The target is a monooxygenase from Hyphomicrobiales.

Target sequence (possibly a single domain of the protein): MTTLLQFDFAFDGPWGKDLEPACRELADDIAAQPGLIWKLWGENPVARRSSGVYLFETPEAAEAYIAKHTPRLAAFGVADPGLSRFTLNLPLSRATRAPL

Starting nanobody, numbered sequentially along the chain: QVQLQESGGGLVQAGGSLRLSCAASGSIFSANRMGWYRQAPGKLRELVAAIFLGGKTEYADSVKGRFTISRDNAKNTVYLQMNSLKAEDTAVYYCNAKRIKGSEIVDYWGQGTQVTVSS

None of these binders has been made or tested, so the structures and binding effects are all computed predictions.

## Step 1: Position 54

Gly54→Leu, in the binder's CDR2, is predicted to make it bind worse than the starting design. Leucine adds a greasy side chain and restricts a flexible bit of backbone. Neither version settles into a reliable position on the target, though, so there are no contacts to explain the drop. The starting design remains the current lead.

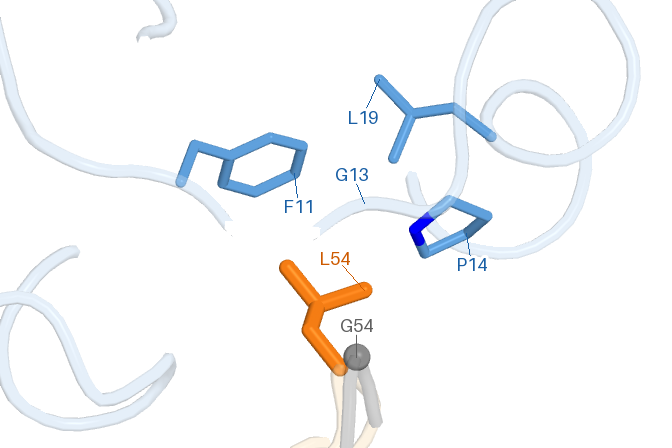
Gly54→Leu with target Phe11, Gly13, Pro14 and Leu19, showing the old side chain in gray, the new one in orange and target residues in blue. The close-ups each come from a single predicted structure, whose polar contacts are dashed; the text counts only contacts that most of the models share.

## Step 2: Positions 99 and 105

For this binder, Arg99→Tyr/Ile105→Phe is expected to hinder binding. The pair puts aromatic rings into CDR3 and removes a positive charge. Placement on the target stays uncertain, so I can't point to a cause, and neither substitution is kept.

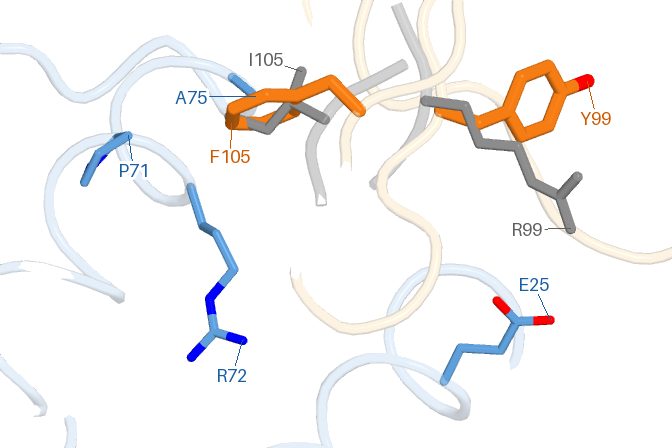
Arg99→Tyr/Ile105→Phe with target Glu25, Pro71, Arg72 and Ala75.

## Step 3: Positions 54 and 56

The Gly54→Asn/Lys56→Arg variant's predicted affinity sinks below the current lead's. Both CDR2 substitutions offer extra hydrogen-bonding groups, but there is still no dependable binding geometry in which to judge them. The pair is dropped.

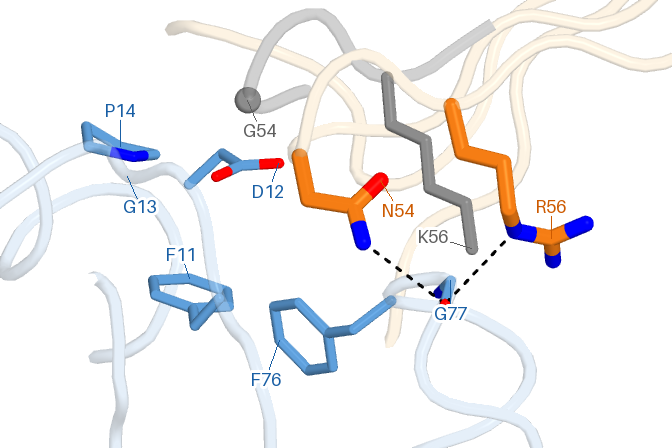
Gly54→Asn/Lys56→Arg with target Phe11, Asp12, Gly13, Pro14, Phe76 and Gly77.

## Step 4: Positions 54 and 100

The bottom line on Gly54→Ser/Ile100→Leu is poorer predicted binding. Serine adds a small polar group to CDR2, while leucine moves a side-chain branch point in CDR3. With the complex still poorly defined, contacts can't account for the result, and the starting design stays.

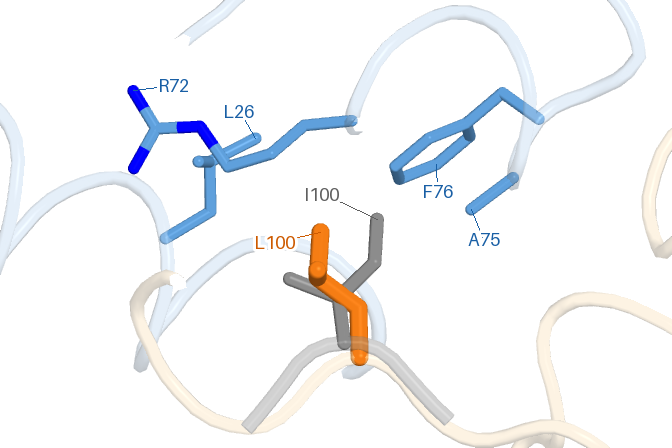
Ile100→Leu with target Leu26, Arg72, Ala75 and Phe76.

## Step 5: Position 52

Phe52→Leu gives a predicted loss of affinity. This CDR2 position stays hydrophobic but loses its flat ring. Since the substitution comes alone, it hints that the ring is useful, although neither model is firm enough to show how. Phe52 stays.

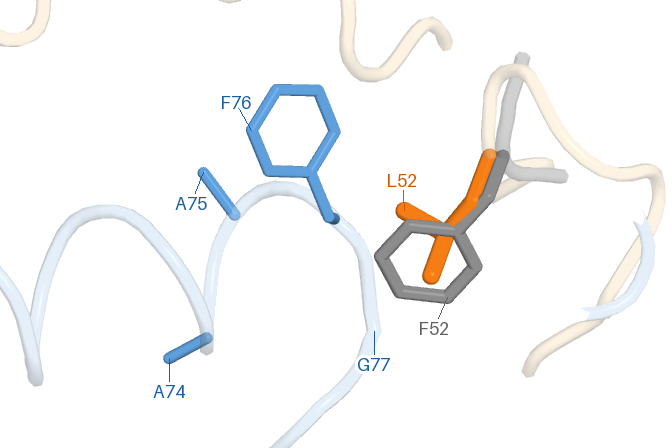
Phe52→Leu with target Ala74, Ala75, Phe76 and Gly77.

## Step 6: Positions 28 and 100

With Ile28→Asp/Ile100→Leu, the binder is predicted to bind about as well as before. It gains a negative charge in CDR1 and still has no clear placement. Leu100 is shared with step 4, but its companion differs, so its own effect is unknown. The current lead is unchanged.

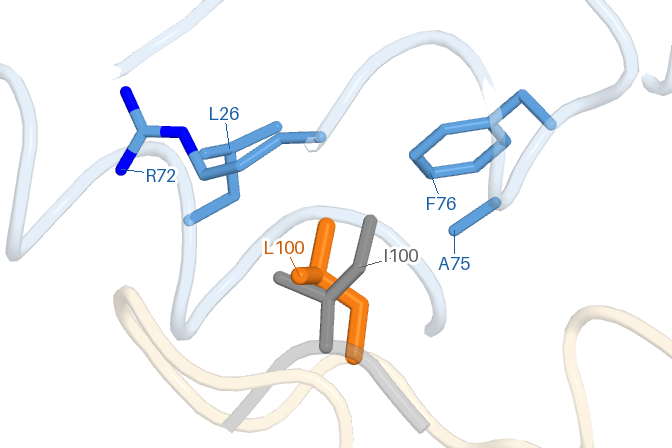
Ile100→Leu with target Leu26, Arg72, Ala75 and Phe76.

## Step 7: Position 32

Asn32→Val, in CDR1, helps predicted binding a great deal. The nanobody now takes up a well-defined position, with Val32 resting against the target's helical residues Ala75 and Phe76.

Those side chains offer an asparagine amide nothing to hydrogen-bond with, so burying it there would cost hydration for little return. A compact hydrophobic valine plausibly suits the patch much better. This single substitution is carried forward in the new current lead.

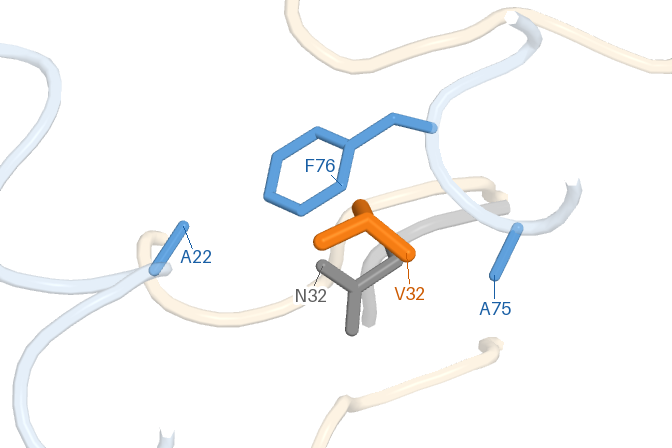
Asn32→Val with target Ala22, Ala75 and Phe76.

## Step 8: Position 32 again

The Val32→Ile variant's computed affinity falls below the current lead's. Isoleucine still touches target Ala75 and Phe76, but CDR3 suffers. Binder Ile100 loses contact with target Arg72, the backbone of binder Gly102 loses its hydrogen bond to that arginine, and binder Ile105 comes away from target Pro71.

My inference is that space at position 32 is tight, and one extra carbon shifts the binder enough to loosen another loop. Val32 stays.

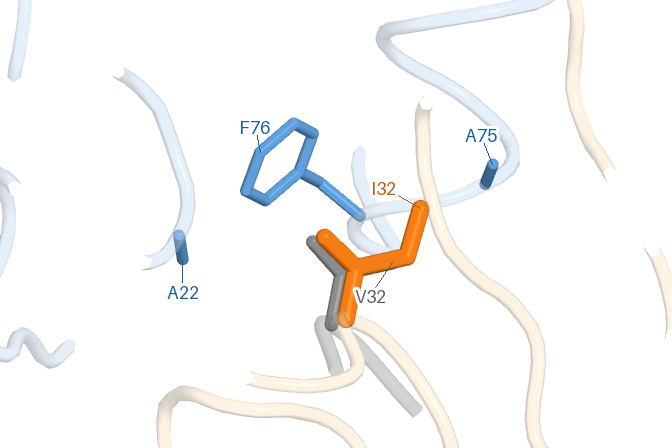
Val32→Ile with target Ala22, Ala75 and Phe76.

## Step 9: Positions 33 and 102

For Arg33→Gln/Gly102→Tyr, the prediction comes down to improved binding. In CDR1, Arg33 only grazes target Ala75, whereas the shorter, neutral Gln33 hydrogen-bonds to its backbone. In CDR3, Tyr102 keeps the backbone hydrogen bond that glycine makes to target Arg72 and adds side-chain contact with target Glu25, Asp28 and Asp29.

Tyrosine is a reasonable match for that acidic helix surface, offering a broad ring with a polar tip. Either substitution or both could supply the gain, and both join the current lead.

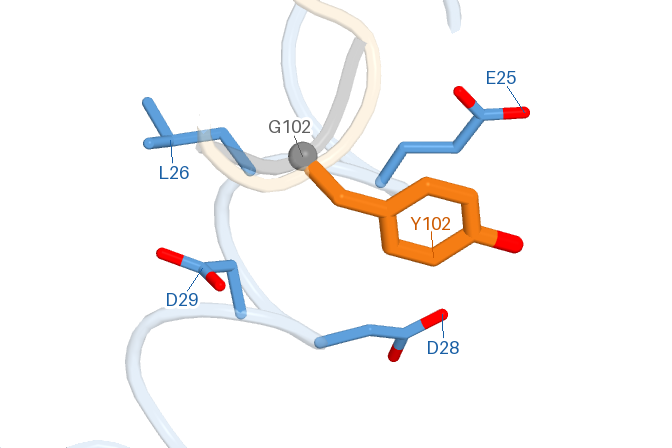
Gly102→Tyr with target Glu25, Leu26, Asp28 and Asp29.

## Step 10: Positions 29, 52 and 54

Phe29→Leu/Phe52→Tyr/Gly54→Tyr leads to a predicted affinity loss. Binder Leu29 skims target Pro21 and Ala22 just as phenylalanine does, and Tyr52 retains the contacts with target Ala75, Phe76 and Gly77.

The visible change is at binder position 54. Glycine makes a backbone-to-backbone hydrogen bond with target Gly13. Tyrosine gives that up, instead touching target Phe11, Asp12 and Gly77 and hydrogen-bonding to the Gly77 backbone. The close backbone approach may be worth more than the added contacts, though the other substitutions could also contribute. None is kept.

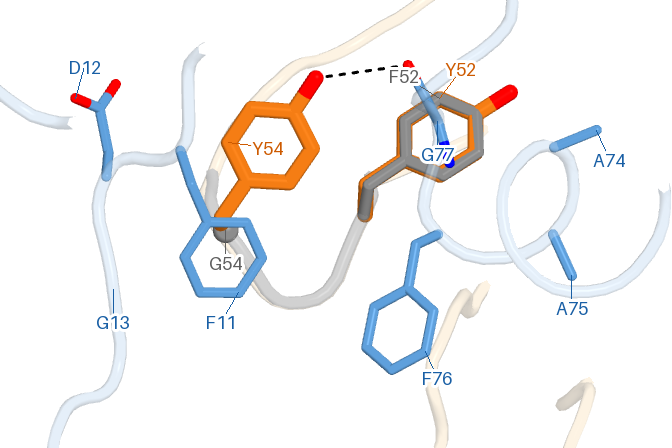
Phe52→Tyr/Gly54→Tyr with target Phe11, Asp12, Gly13, Ala74, Ala75, Phe76 and Gly77.

## Step 11: Positions 53 and 54

Leu53→Gln/Gly54→Glu makes the binder bind far worse in the prediction, and its placement becomes unreliable. In the current lead, Leu53 lies against target Pro14 and Phe76, while Gly54 pairs with the backbone of target Gly13.

Glutamine would put a polar group on a nonpolar patch, and glutamate would bring bulk and negative charge near target Asp12. Either is a plausible problem, and the current lead stands.

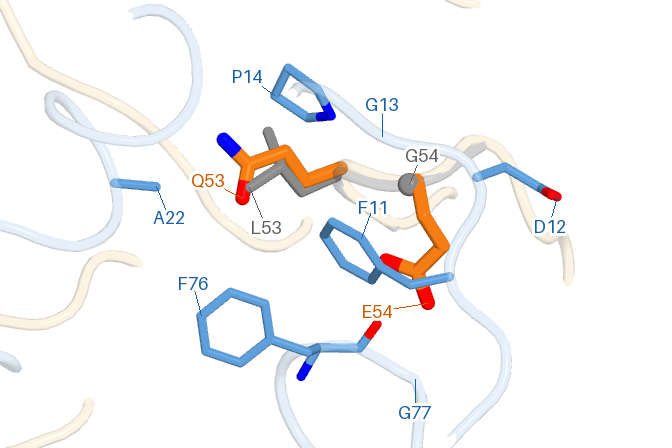
Leu53→Gln/Gly54→Glu laid onto the earlier design's pose, with target Phe11, Asp12, Gly13, Pro14 and Phe76.

## Step 12: Positions 53, 56 and 105

Leu53→Ile/Lys56→Arg/Ile105→Val is expected to help binding. Ile53 keeps leucine's contacts with target Pro14 and Phe76 and also reaches target Phe11. Arg56 hydrogen-bonds to the backbone of target Gly77, as lysine does. Val105 holds on to target Ala75 and trades Pro71 for Arg72. Elsewhere, binder Ser30 loses contact with target Pro21.

Each substitution preserves the chemistry and adjusts the shape, so a better fit is the likely explanation, though no one of them can be credited. All three go into the current lead.

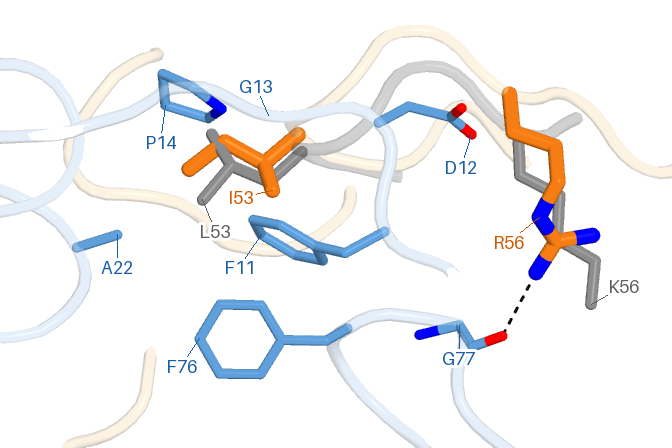
Leu53→Ile/Lys56→Arg with target Phe11, Gly13, Pro14, Phe76 and Gly77.

## Step 13: Positions 29 and 103

The Phe29→Trp/Ser103→Tyr variant's modelled affinity drops far below the current lead's. Binder Trp29 presses against target Pro21, where phenylalanine only brushes Pro21 and Ala22. Binder Tyr103, like serine, has just marginal contact with target Asp29, Lys68 and Arg72. These modest contact changes don't explain so large a drop. Both substitutions are discarded.

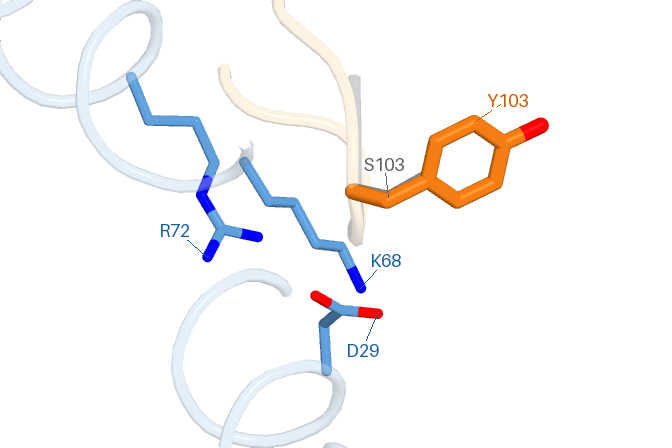
Ser103→Tyr with target Asp29, Lys68 and Arg72.

## Step 14: Positions 30 and 54

The verdict on Ser30→Glu/Gly54→Asp is much poorer predicted binding. Binder Glu30 makes fuller contact with target Pro21 and Ala22 than serine does. Binder Asp54 touches target Asp12 and Gly13 and hydrogen-bonds to the Asp12 backbone, but it gives up glycine's backbone bond to Gly13 and puts two negative charges close together.

In CDR3, Lys101 also loses target Glu25, and Tyr102 loses target Asp28. Charge repulsion and a disturbed fit are reasonable suspects, with the blame impossible to divide. The current lead keeps Ser30 and Gly54.

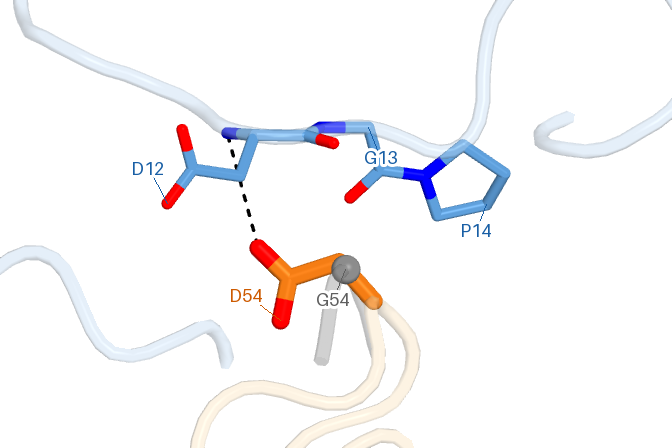
Gly54→Asp with target Asp12, Gly13 and Pro14.

## Step 15: Positions 54 and 100

Gly54→Tyr/Ile100→Pro gives a large predicted affinity loss and leaves no trustworthy binding geometry. In the current lead, Gly54 bonds to the backbone of target Gly13, and Ile100 nestles against target Leu26, Arg72 and Phe76.

Proline has less reach than isoleucine and constrains the backbone, so it may distort CDR3. Tyr54 still allows a defined complex in step 10, which casts some suspicion on the proline, but the backgrounds differ. Neither is kept.

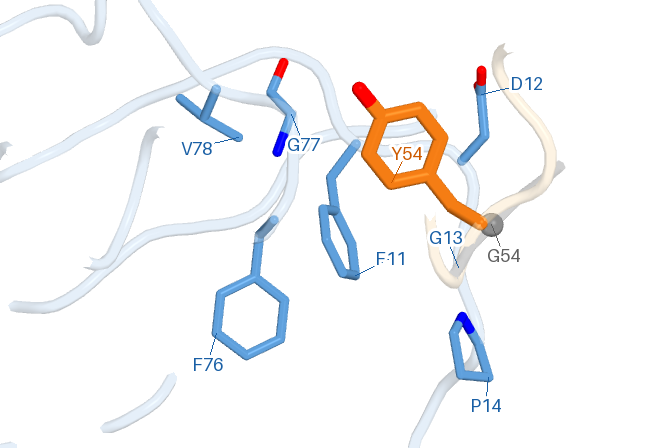
Gly54→Tyr with target Phe11, Asp12, Gly13, Pro14, Phe76 and Gly77.

## Step 16: Positions 33, 53 and 102

Gln33→Arg/Ile53→Leu/Tyr102→Gly is predicted to make the binder bind much worse. All three restore starting residues. Arg33 loses the hydrogen bond to the backbone of target Ala75, and Leu53 retains target Pro14 but not Phe11 or Phe76. Gly102 keeps its backbone bond to target Arg72 but has no side chain to cover Glu25, Asp28 and Asp29. Binder Lys101 also slips off target Glu25.

This supports the three residues as a group without saying which matters most. The current lead retains them.

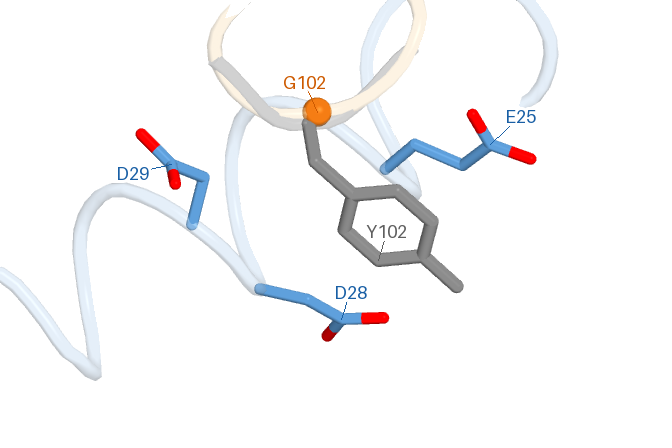
Tyr102→Gly with target Glu25, Asp28 and Asp29.

## Step 17: Positions 52 and 99

In the model, Phe52→His/Arg99→Trp hinders binding severely. Phe52 covers target Ala75, Phe76 and Gly77. His52 still touches the last two and hydrogen-bonds to the backbones of Ala75 and Gly77, but binder Gln33 loses its own bond to Ala75. Trp99 finds no lasting contact, where arginine at least grazes target Glu25. Binder Ser30 regains target Pro21.

The new hydrogen bonds may not repay the loss of a nonpolar ring, and removing a positive charge near an acidic surface could hurt too. The pair is rejected.

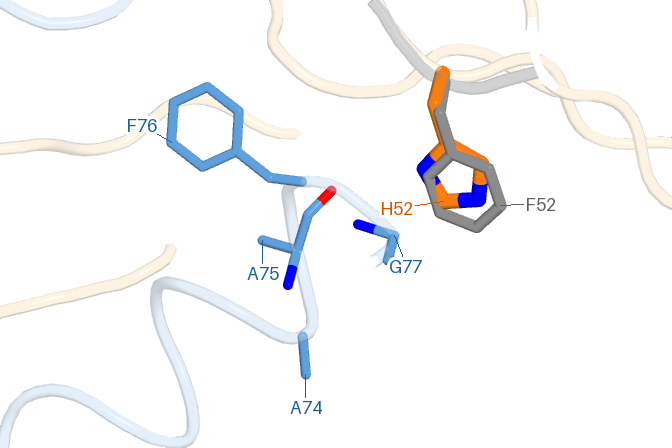
Phe52→His with target Ala74, Ala75, Phe76 and Gly77.

## Step 18: Positions 29, 32 and 103

The Phe29→Tyr/Val32→Phe/Ser103→Lys variant's predicted affinity lands far below the current lead's, and the complex is no longer well defined. In the current lead, binder Phe29 and Ser103 are peripheral, while Val32 sits directly against target Ala75 and Phe76.

Since even isoleucine appears too large at position 32, crowding by phenylalanine is my main suspect, though this step doesn't isolate it. None of the three is carried forward.

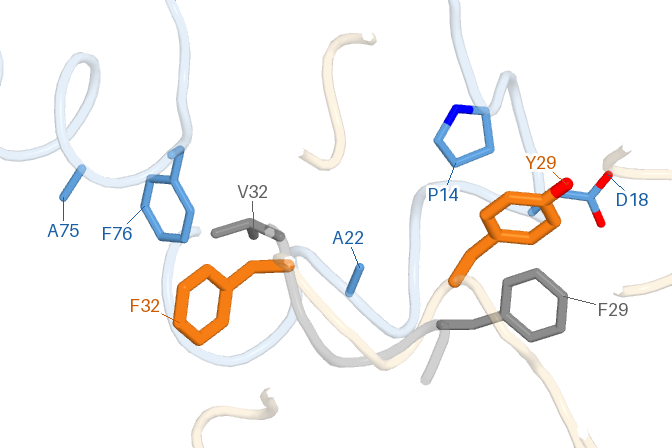
Phe29→Tyr/Val32→Phe with target Pro14, Asp18, Ala22, Ala75 and Phe76.

## The resulting design

The best design overall comes from step 12 and carries Asn32→Val/Arg33→Gln/Leu53→Ile/Lys56→Arg/Gly102→Tyr/Ile105→Val. It is predicted to bind far better than the starting nanobody, with a confidently modelled interface.

Final sequence: QVQLQESGGGLVQAGGSLRLSCAASGSIFSAVQMGWYRQAPGKLRELVAAIFIGGRTEYADSVKGRFTISRDNAKNTVYLQMNSLKAEDTAVYYCNAKRIKYSEVVDYWGQGTQVTVSS

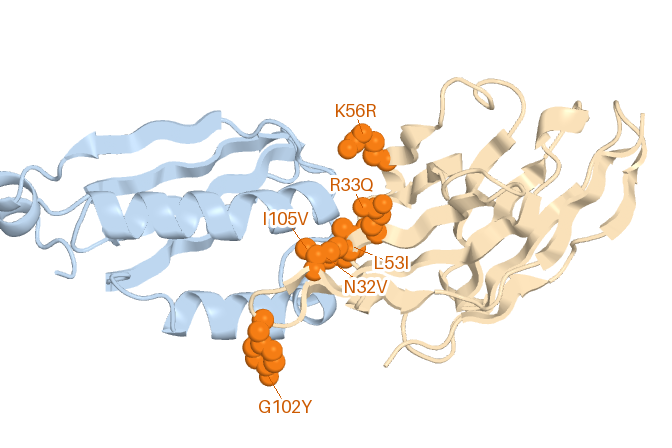
The whole final complex, with the target in pale blue, the binder in pale orange and side chains that differ from the start as orange spheres.

## What this target wants

The predictions favor well-fitted hydrophobic side chains around target Ala75 and Phe76. The clearest case is valine at binder position 32, where both polar asparagine and slightly larger isoleucine fare worse. The binder completes this core with phenylalanine at 52, isoleucine at 53 reaching target Phe11 and Pro14, isoleucine at 100 against target Leu26, Arg72 and Phe76, and valine at 105 against target Arg72 and Ala75.

Around that core, the favored design hydrogen-bonds to the target's backbone: binder Gln33 to Ala75, Arg56 to Gly77, and Gly54 to Gly13. Binder Tyr102 lies across the target's acidic Glu25, Asp28 and Asp29 while its backbone bonds to target Arg72, and binder Lys101 also contacts Glu25. Most of these preferences rest on combined substitutions or modelled contacts, so they are less certain than the case for Val32.

The predictions argue against extra bulk at binder position 32 and against replacing Gly54, since every variant that does so fares worse. More tentatively, they disfavor negative charge near target Asp12, polar replacements at binder 52 or 53, proline at 100, and larger side chains at peripheral positions 29 and 103. Added contacts alone are a poor guide here, because several variants gain them while losing predicted affinity.